Sequence changes in a minibinder directed at a bacterial dTTP/UTP pyrophosphatase

The target is a bacterial dTTP/UTP pyrophosphatase with the sequence: MKLVLCSASPRRREFLERIGVGFSLAPAHIDETRAPGEAAVAYALRMAREKAESCARPGQVVLAADTIVVVGEDVLGKPRDRSDAERMLRMLSGIEHRVISAVCVPPSVRAVETTVKFAPLTDAQVRWLAASGDGDDKAGAYAVQGLAGAFVERIEGSFTNVVGLPLAETLQMLAEAGMELPWT

The starting minibinder has the sequence: SKLSYEEFEEAFRELFREYYRENYGDDDDGFEDTPEYKRLFAILLVQWDRRGGLTREELRELFRFYSRQI

Folding the sequences together gives this model.
Amino acid sequence: MKLVLCSASPRRREFLERIGVGFSLAPAHIDETRAPGEAAVAYALRMAREKAESCARPGQVVLAADTIVVVGEDVLGKPRDRSDAERMLRMLSGIEHRVISAVCVPPSVRAVETTVKFAPLTDAQVRWLAASGDGDDKAGAYAVQGLAGAFVERIEGSFTNVVGLPLAETLQMLAEAGMELPWT
Amino acid sequence: SKLSYEEFEEAFRELFREYYRENYGDDDDGFEDTPEYKRLFAILLVQWDRRGGLTREELRELFRFYSRQI
């Protein structure tokens, strides 16, 4: 069976490559607008499902994912510019937030949630992180595997979920879809 | 004492290099591309992730256990 990774994320690609899962790439082209009043988990699940549907082909296994950062009722997407990245990092400074990755391997869809706590960030650290560009393409304006990792106090859950692809859950879903995995 | 992701990757590479040398007796530059490396890496990465990290000693013990199964 062939796997299609329906994601533009270099991090998701890198995880699959490192663990020896073969795939082809297909970018998803969907409207990612959150519906009014949509719960964060529901939004992530819908995004993953819609991305997978946009890439669906008979005879191929599709993997799509969506990762969001949630602070209270706010969903933080990718920053629009450096000023927006600084705003997001200030929101995350010194508090717990939730990282939700939804994974869809049709017909299955799952959400995985992890709690992350940043140390209090100084204005200099916020500006430095934002100026680095390290979080420019990432929800919440940070990469846990990158520069911001130095300021993460605690992760309760899955590191791979925070990076953007919860590996244990994803691999289980792929196996259930009939994929042969490296250890089978 | 628990390994960060980067420390885990480095420690795993060292363990596999030693394993590879013991079983094949030479050149350790191509070992990262082997199916055996990727298989074992996937298994141990999932263990590291589910346990909230592994100590170096835990990684060595799990490596020894799983390497005998491949």
């Amino acid at each position: 069976m062939k796997l299609v990774l329906c994601s533009a994320s270099p991090r998701r690609r890198e995880f699959l490559e490192r663990i020896g899962v073969g795939f082809s790439l297909a970018p998803a082209h969907i409207d990612e607008t959150r519906a009014p009043g949509e719960a964060a988990v529901a939004y992530a699940l819908r995004m993953a499902r819609e991305k997978a549907e946009s890439c669906a082909r008979p005879g191929q296994v599709v993997l799509a994912a969506d990762t969001i950062v949630v602070v209270g009722e706010d969903v933080l997407g990718k920053p629009r510019d450096r000023s927006d990245a600084e705003r997001m990092l200030r929101m995350l400074s010194g508090i717990e937030h939730r990282v939700i990755s939804a994974v869809c391997v049709p017909p299955s869809v799952r959400a995985v949630e992890t709690t992350v706590k940043f140390a209090p960030l100084t204005d200099a650290q916020v500006r430095w992180l934002a100026a680095s560009g390290d979080g420019d393409d990432k929800a919440g304006a940070y990469a846990v595997q990158g520069l911001a990792g130095a300021f993460v106090e605690r992760i309760e859950g899955s590191f791979t979920n925070v990076v953007g692809l919860p590996l244990a859950e994803t691999l289980q879903m792929l196996a259930e879809a009939g994929m042969e995995l490296p250890w089978t | 004492s628990k390994l960060s992701y980067e420390e885990f990757e480095e420690a795993f590479r060292e363990l596999f290099r030693e394993y590879y040398r013991e079983n094949y007796g030479d050149d350790d530059d191509g070992f990262e591309d082997t199916p055996e490396y990727k298989r074992l890496f996937a298994i141990l990465l999932v263990q590291w992730d589910r346990r909230g990290g592994l100590t170096r000693e835990e990684l060595r013990e799990l490596f020894r256990f799983y390497s005998r199964q491949i």

All structures and mutational effects described here are computational predictions rather than measurements.

1. The first step, K38M/D49S/R50I, is predicted to weaken binding greatly. In the starting design, binder Lys38 rests against target Ile19 and Gly20, and binder Arg50 against target Ala168. Binder Asp49 hydrogen-bonds to target Ser158 and Thr160 and to the backbone of Phe159 and Thr160. Serine is shorter and uncharged, so it probably cannot sustain this network, but the variant has no reliable bound structure and the loss cannot be assigned to any one mutation. The starting design is retained.

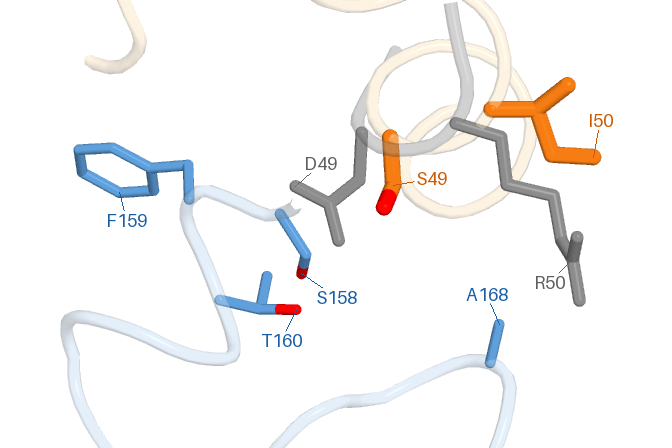
D49S and R50I, overlaid on the earlier pose near target Ser158, Phe159, Thr160 and Ala168, with old side chains in gray, new ones in orange and target residues in blue. In every panel, a dashed line is a polar contact in that particular model; the text follows the consensus of the predictions, so the two can differ.

2. With Y5Q, computed binding goes down sharply, and the mutation is discarded. Tyr5, on the binder's first helix, lays its ring against target Phe159 and hydrogen-bonds to target Arg18. Glutamine can also form hydrogen bonds but has no aromatic face, and the variant cannot be placed on the target with confidence. This suggests that polarity alone is insufficient here, and that the ring's bulk and reach matter.

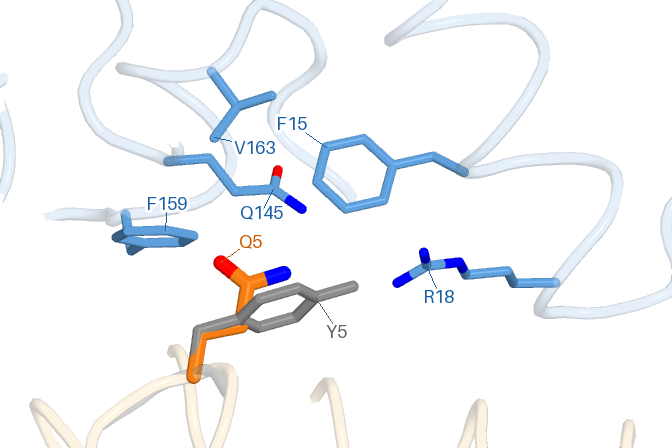
Y5Q, overlaid on the earlier pose, with target residues including Phe15, Arg18 and Phe159.

3. E9D is predicted to strengthen binding and becomes the best design so far. Binder Glu9, on the first helix, forms a salt bridge with target Arg18, and Asp9 preserves it. Aspartate is shorter by a methylene group and may hold the same charge in place with less flexibility to lose, although the retained salt bridge does not by itself explain the gain.

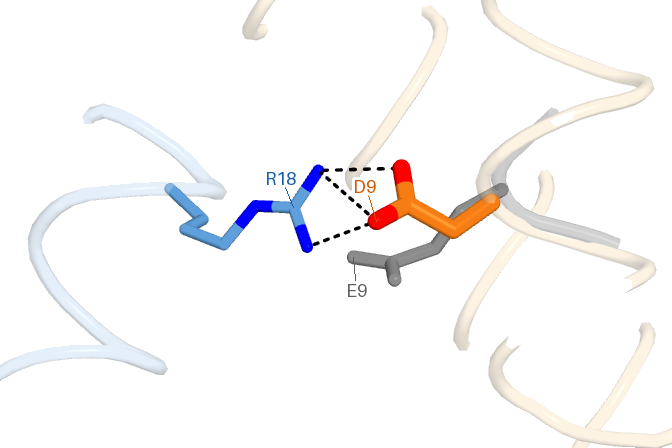
E9D beside target Arg18.

4. D49A is predicted to be severely damaging relative to the E9D design, which is kept. Alanine removes the carboxylate through which the binder's second helix engages target Ser158, Phe159 and Thr160, and no dependable binding arrangement remains. These target residues lie where a loop enters a helix, a place where exposed backbone amides commonly welcome a negative charge. Because the mutation is made alone, it points directly to Asp49 as an anchor of the modelled interface.

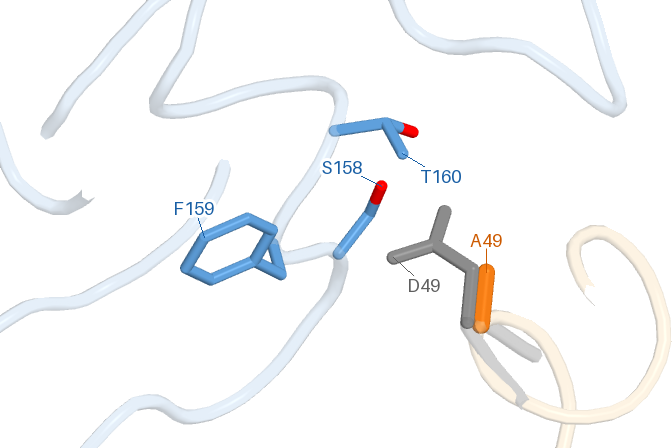
D49A, overlaid on the earlier pose, with target Ser158, Phe159 and Thr160.

5. R39F lowers computed binding and is not carried forward. In the best design so far, Arg39 on the binder's second helix touches target Pro182 and hydrogen-bonds to its backbone, whereas Phe39 lies against target Trp183. Binder Tyr37 and Lys38 gain contacts along target Glu17 to Ile19, but binder Tyr5 loses its hydrogen bond to Arg18, and binder Ile43 and Val46 part from Trp183 and Ala168, respectively. The new aromatic contact seems to come at the expense of the wider fit.

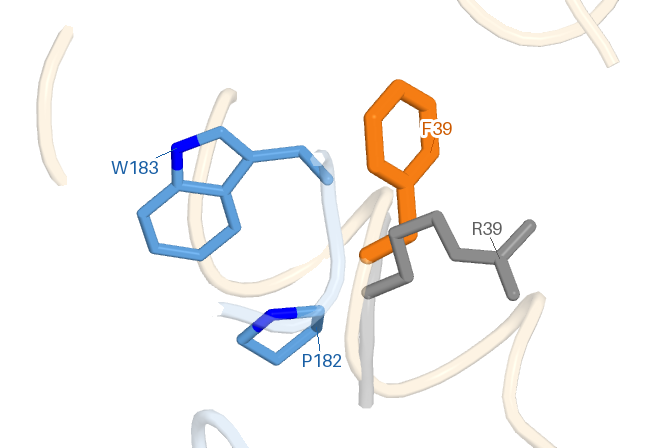
R39F with target Pro182 and Trp183.

6. For R39H/D49I, computed binding falls far below that of the best design so far, and the pair is dropped. It replaces both the binder arginine that reaches target Pro182 and the aspartate that engages target Ser158 to Thr160, leaving the binder's placement uncertain. The isoleucine side chain cannot accept hydrogen bonds, so in light of step 4 the loss of Asp49 is probably explanation enough. The effect of His39 cannot be separated.

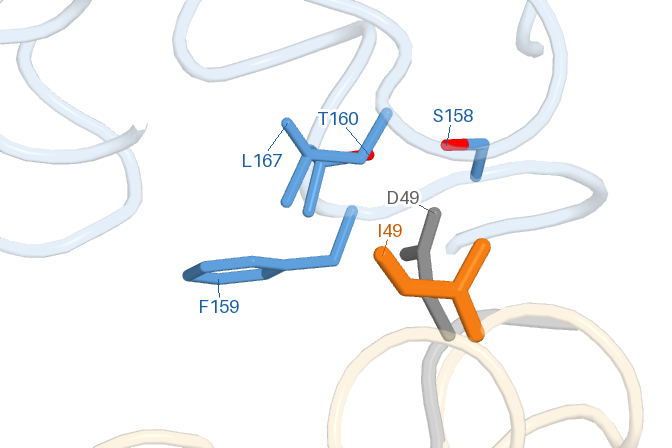
D49I, overlaid on the earlier pose, with target Ser158, Phe159, Thr160 and Leu167.

7. D9E/G30D is predicted to weaken binding, so Asp9 and Gly30 stay. The restored binder Glu9 still pairs with target Arg18, and position 30, in a binder loop, has no lasting contact with the target as either residue. Elsewhere, binder Arg39 loses its hydrogen bond to the backbone of target Pro182. The result agrees with the preference for aspartate in step 3, though replacing a flexible loop glycine may also contribute.

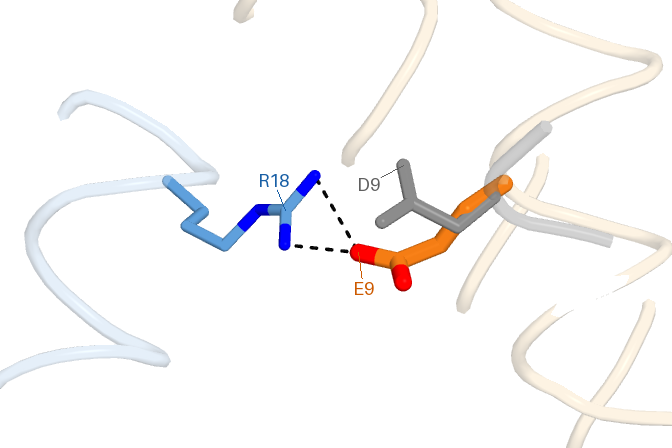
D9E beside target Arg18.

8. D49R sends computed binding steeply down and is rejected. A long, positive side chain replaces the short, negative one that hydrogen-bonds to target Ser158 to Thr160, and no trustworthy complex is obtained. Arginine is a hydrogen-bond donor at a site that appears to need a compact acceptor. Since alanine is also very damaging, the missing carboxylate is a likelier common cause than crowding alone.

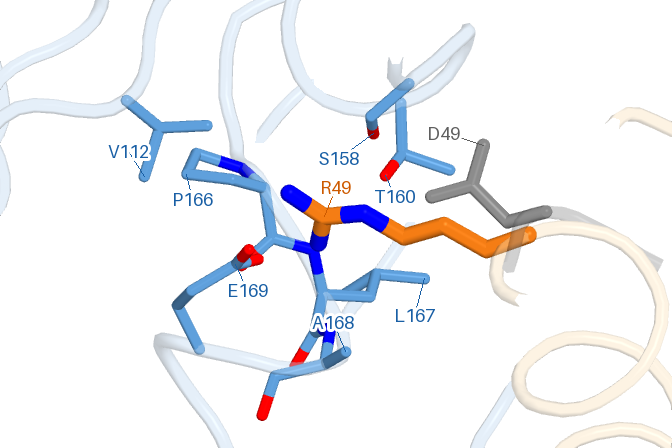
D49R, overlaid on the earlier pose, with target residues including Ser158, Thr160, Leu167 and Glu169.

9. F41D is predicted to be damaging, and the best design so far is unchanged. Phe41, on the binder's second helix, lies against target Arg18, and Asp41 exchanges this contact for a salt bridge. Binder Leu45 also comes to touch Arg18, and binder Arg13 no longer sits close to that like charge, but binder Lys38 and Arg39 lose their packing with target Gly20 and Pro182. Although the charges look better matched, an exposed salt bridge may be worth less than a ring covering the arginine, particularly when Asp9 already supplies a counter-charge.

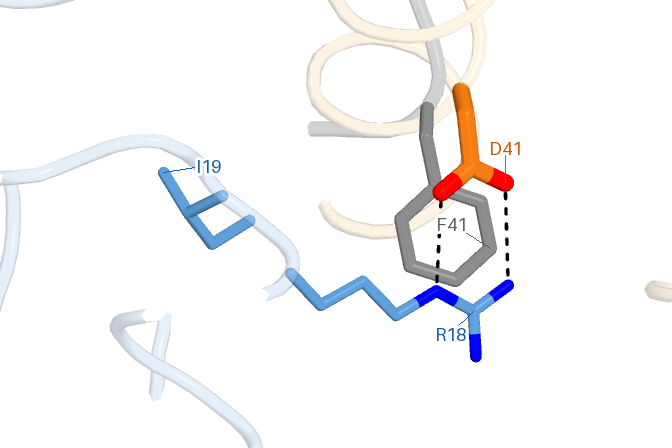
F41D with target Arg18 and Ile19.

10. Computed binding goes up with A42G/Q47A, and both mutations join E9D in the best design so far. On the binder's second helix, Ala42 sits against target Ile19 and Trp183, which Gly42 only grazes, while position 47 makes no persistent target contact before or after. Binder Lys38 gains packing against target Arg18 and Ile19. Removing a methyl group may let the helix settle closer, and alanine at 47 may offset glycine's poor helix propensity, but neither mutation is tested alone.

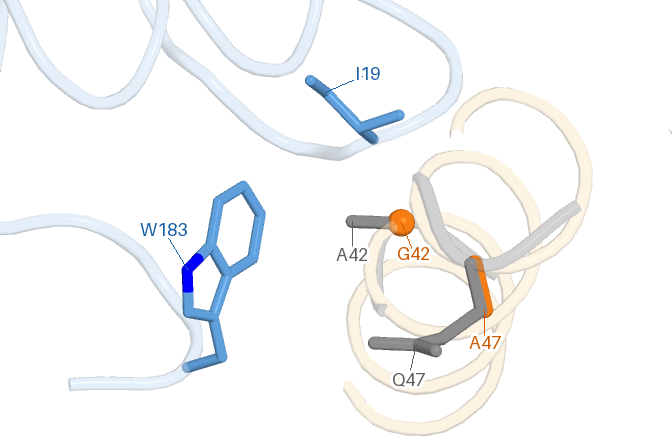
A42G and Q47A, shown with target Ile19 and Trp183.

11. D9Q/Y37E/K38D is predicted to weaken binding substantially and is set aside. Binder Gln9 loses the salt bridge to target Arg18. On the second helix, Glu37, replacing a tyrosine that only brushes Arg18, now pairs with it, as does Asp38, which also stays against target Ile19 and Gly20. Binder Tyr5 loses its hydrogen bond to Arg18, and binder Arg13 is no longer near it. Moving the negative charge may draw the arginine away from its first-helix partners, although the individual effects are unresolved.

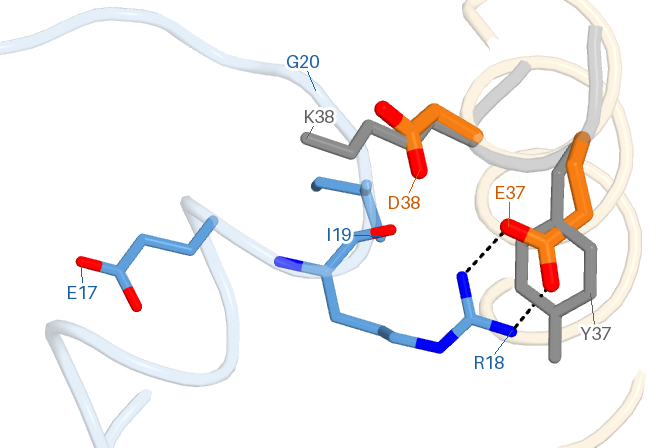
Y37E and K38D with target Glu17, Arg18, Ile19 and Gly20.

12. Y5L/G42I brings a large drop in computed binding, and neither mutation is kept. In the best design so far, binder Tyr5 contacts target Phe15 and Phe159 and hydrogen-bonds to Arg18, while binder Gly42 lies just within reach of target Ile19 and Trp183. Leucine lacks both the ring and the hydroxyl, and a branched isoleucine may be too bulky at position 42. Either could account for the absence of a well-defined bound structure.

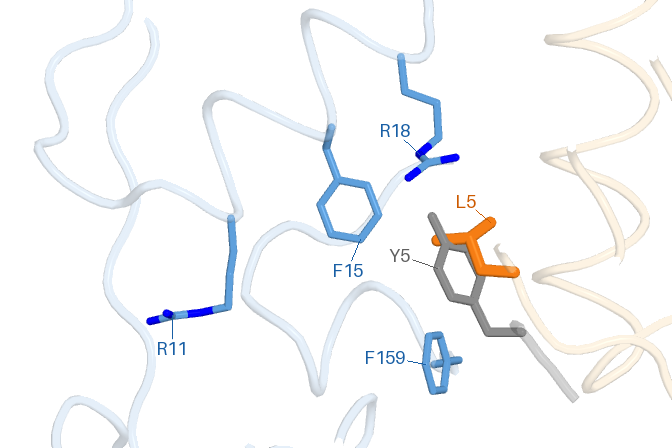
Y5L with target Arg11, Phe15, Arg18 and Phe159.

13. I43L/V46I is predicted to be tolerated, leaving computed binding essentially unchanged, and is not adopted. Binder Leu43 meets target Trp183 as Ile43 does, while binder Ile46 touches target Leu171 in place of the Ala168 contacted by Val46. This stretch of the second helix appears to accept modest changes of shape when its hydrophobic character is preserved.

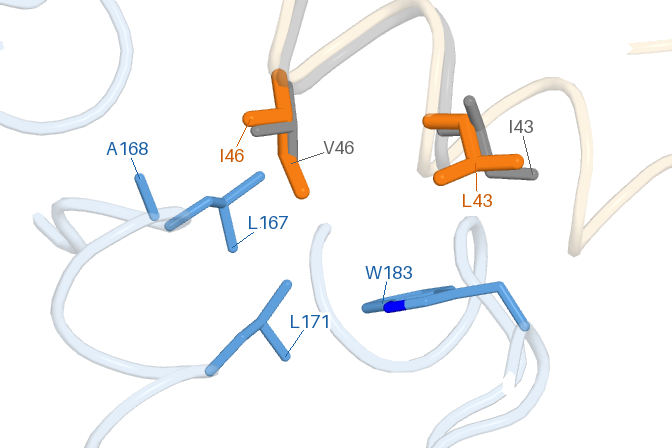
I43L and V46I with target Leu167, Ala168, Leu171 and Trp183.

14. Y5F/D9Q/R50P is predicted to be highly damaging and is discarded. The binder gives up the Tyr5 hydroxyl and the Asp9 charge, both directed at target Arg18, together with the Arg50 side chain that rests on target Ala168. Proline may also distort the helix immediately beside Asp49. With no reliable model of the complex and several plausible causes, this step does not show whether phenylalanine alone would serve at position 5.

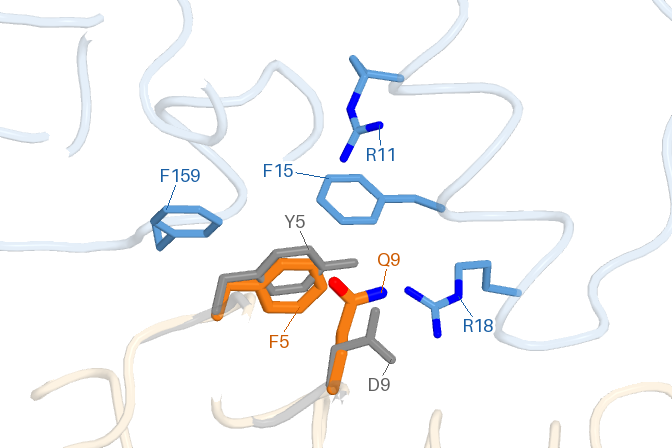
Y5F and D9Q, overlaid on the earlier pose, with target Arg11, Phe15, Arg18 and Phe159.

15. F12M/Y66E/I70M is predicted to be advantageous, and all three mutations are kept. They lie in the binder's first helix, third helix and terminal loop, respectively, and none of these positions is in sustained contact with the target before or after. Elsewhere, binder Lys38 gains a hydrogen bond to the backbone of target Glu17, while binder Arg39 stops packing against target Pro182. The contacts do not clearly explain the gain, which may reflect an adjustment within the binder's own fold.

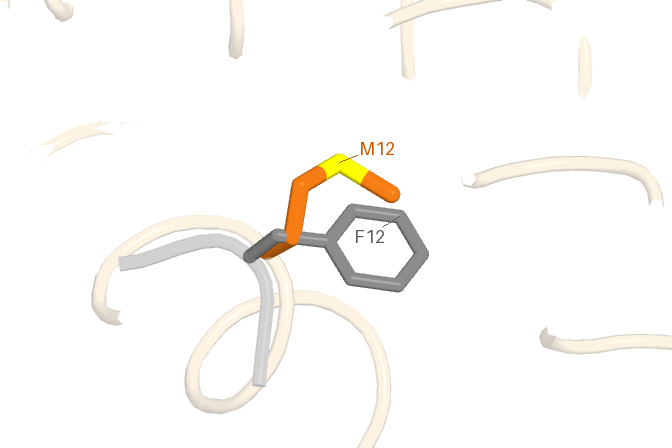
F12M, with no target residue near enough to be drawn.

The best design overall carries E9D/F12M/A42G/Q47A/Y66E/I70M. Its interface is modelled with confidence, and its computed binding is far above that of the starting design.

Its sequence is: SKLSYEEFDEAMRELFREYYRENYGDDDDGFEDTPEYKRLFGILLVAWDRRGGLTREELRELFRFESRQM

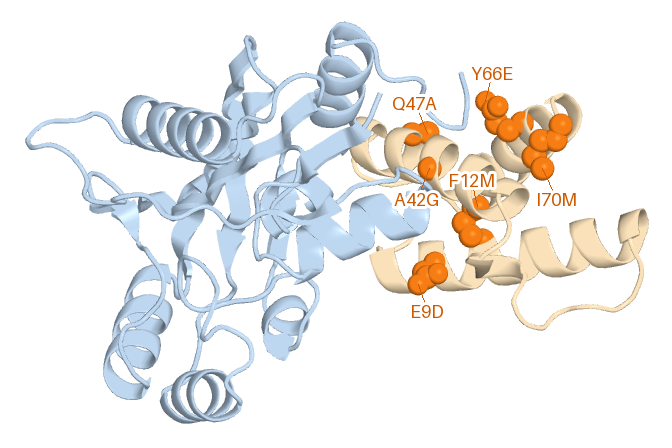
The whole final complex, with the target in pale blue, the binder in pale orange and the side chains that differ from the start as orange spheres.

Against this target, the predictions favor a binder anchored at positions 49 and 5. Position 49 calls for aspartate, whose short carboxylate engages target Ser158, Thr160 and the backbone of Phe159 and Thr160. Every variant that replaces it is predicted to bind far more weakly. Position 5 is best served, among the residues tried, by tyrosine, which offers a ring to target Phe15 and Phe159 and a hydrogen bond to Arg18. Around that target arginine, the predictions also favor aspartate over glutamate at binder position 9, and phenylalanine over aspartate at position 41.

The binder's second helix supplies most of the remaining surface. Lys38 lies along target Glu17 to Gly20, Arg39 meets target Trp183, and Arg50 meets target Ala168. Hydrophobic side chains at binder positions 43, 45, 46 and 48 cover target Trp183, Phe15, Leu167, Ala168 and Phe159, with conservative exchanges tolerated at 43 and 46. A small residue appears preferable at position 42, although that evidence comes only from combined mutations.

The predictions argue against phenylalanine at position 39 and against trading established contacts for new salt bridges from the second helix to target Arg18. They favor preserving the anchors while exploring subtle changes around them, including at positions that do not touch the target.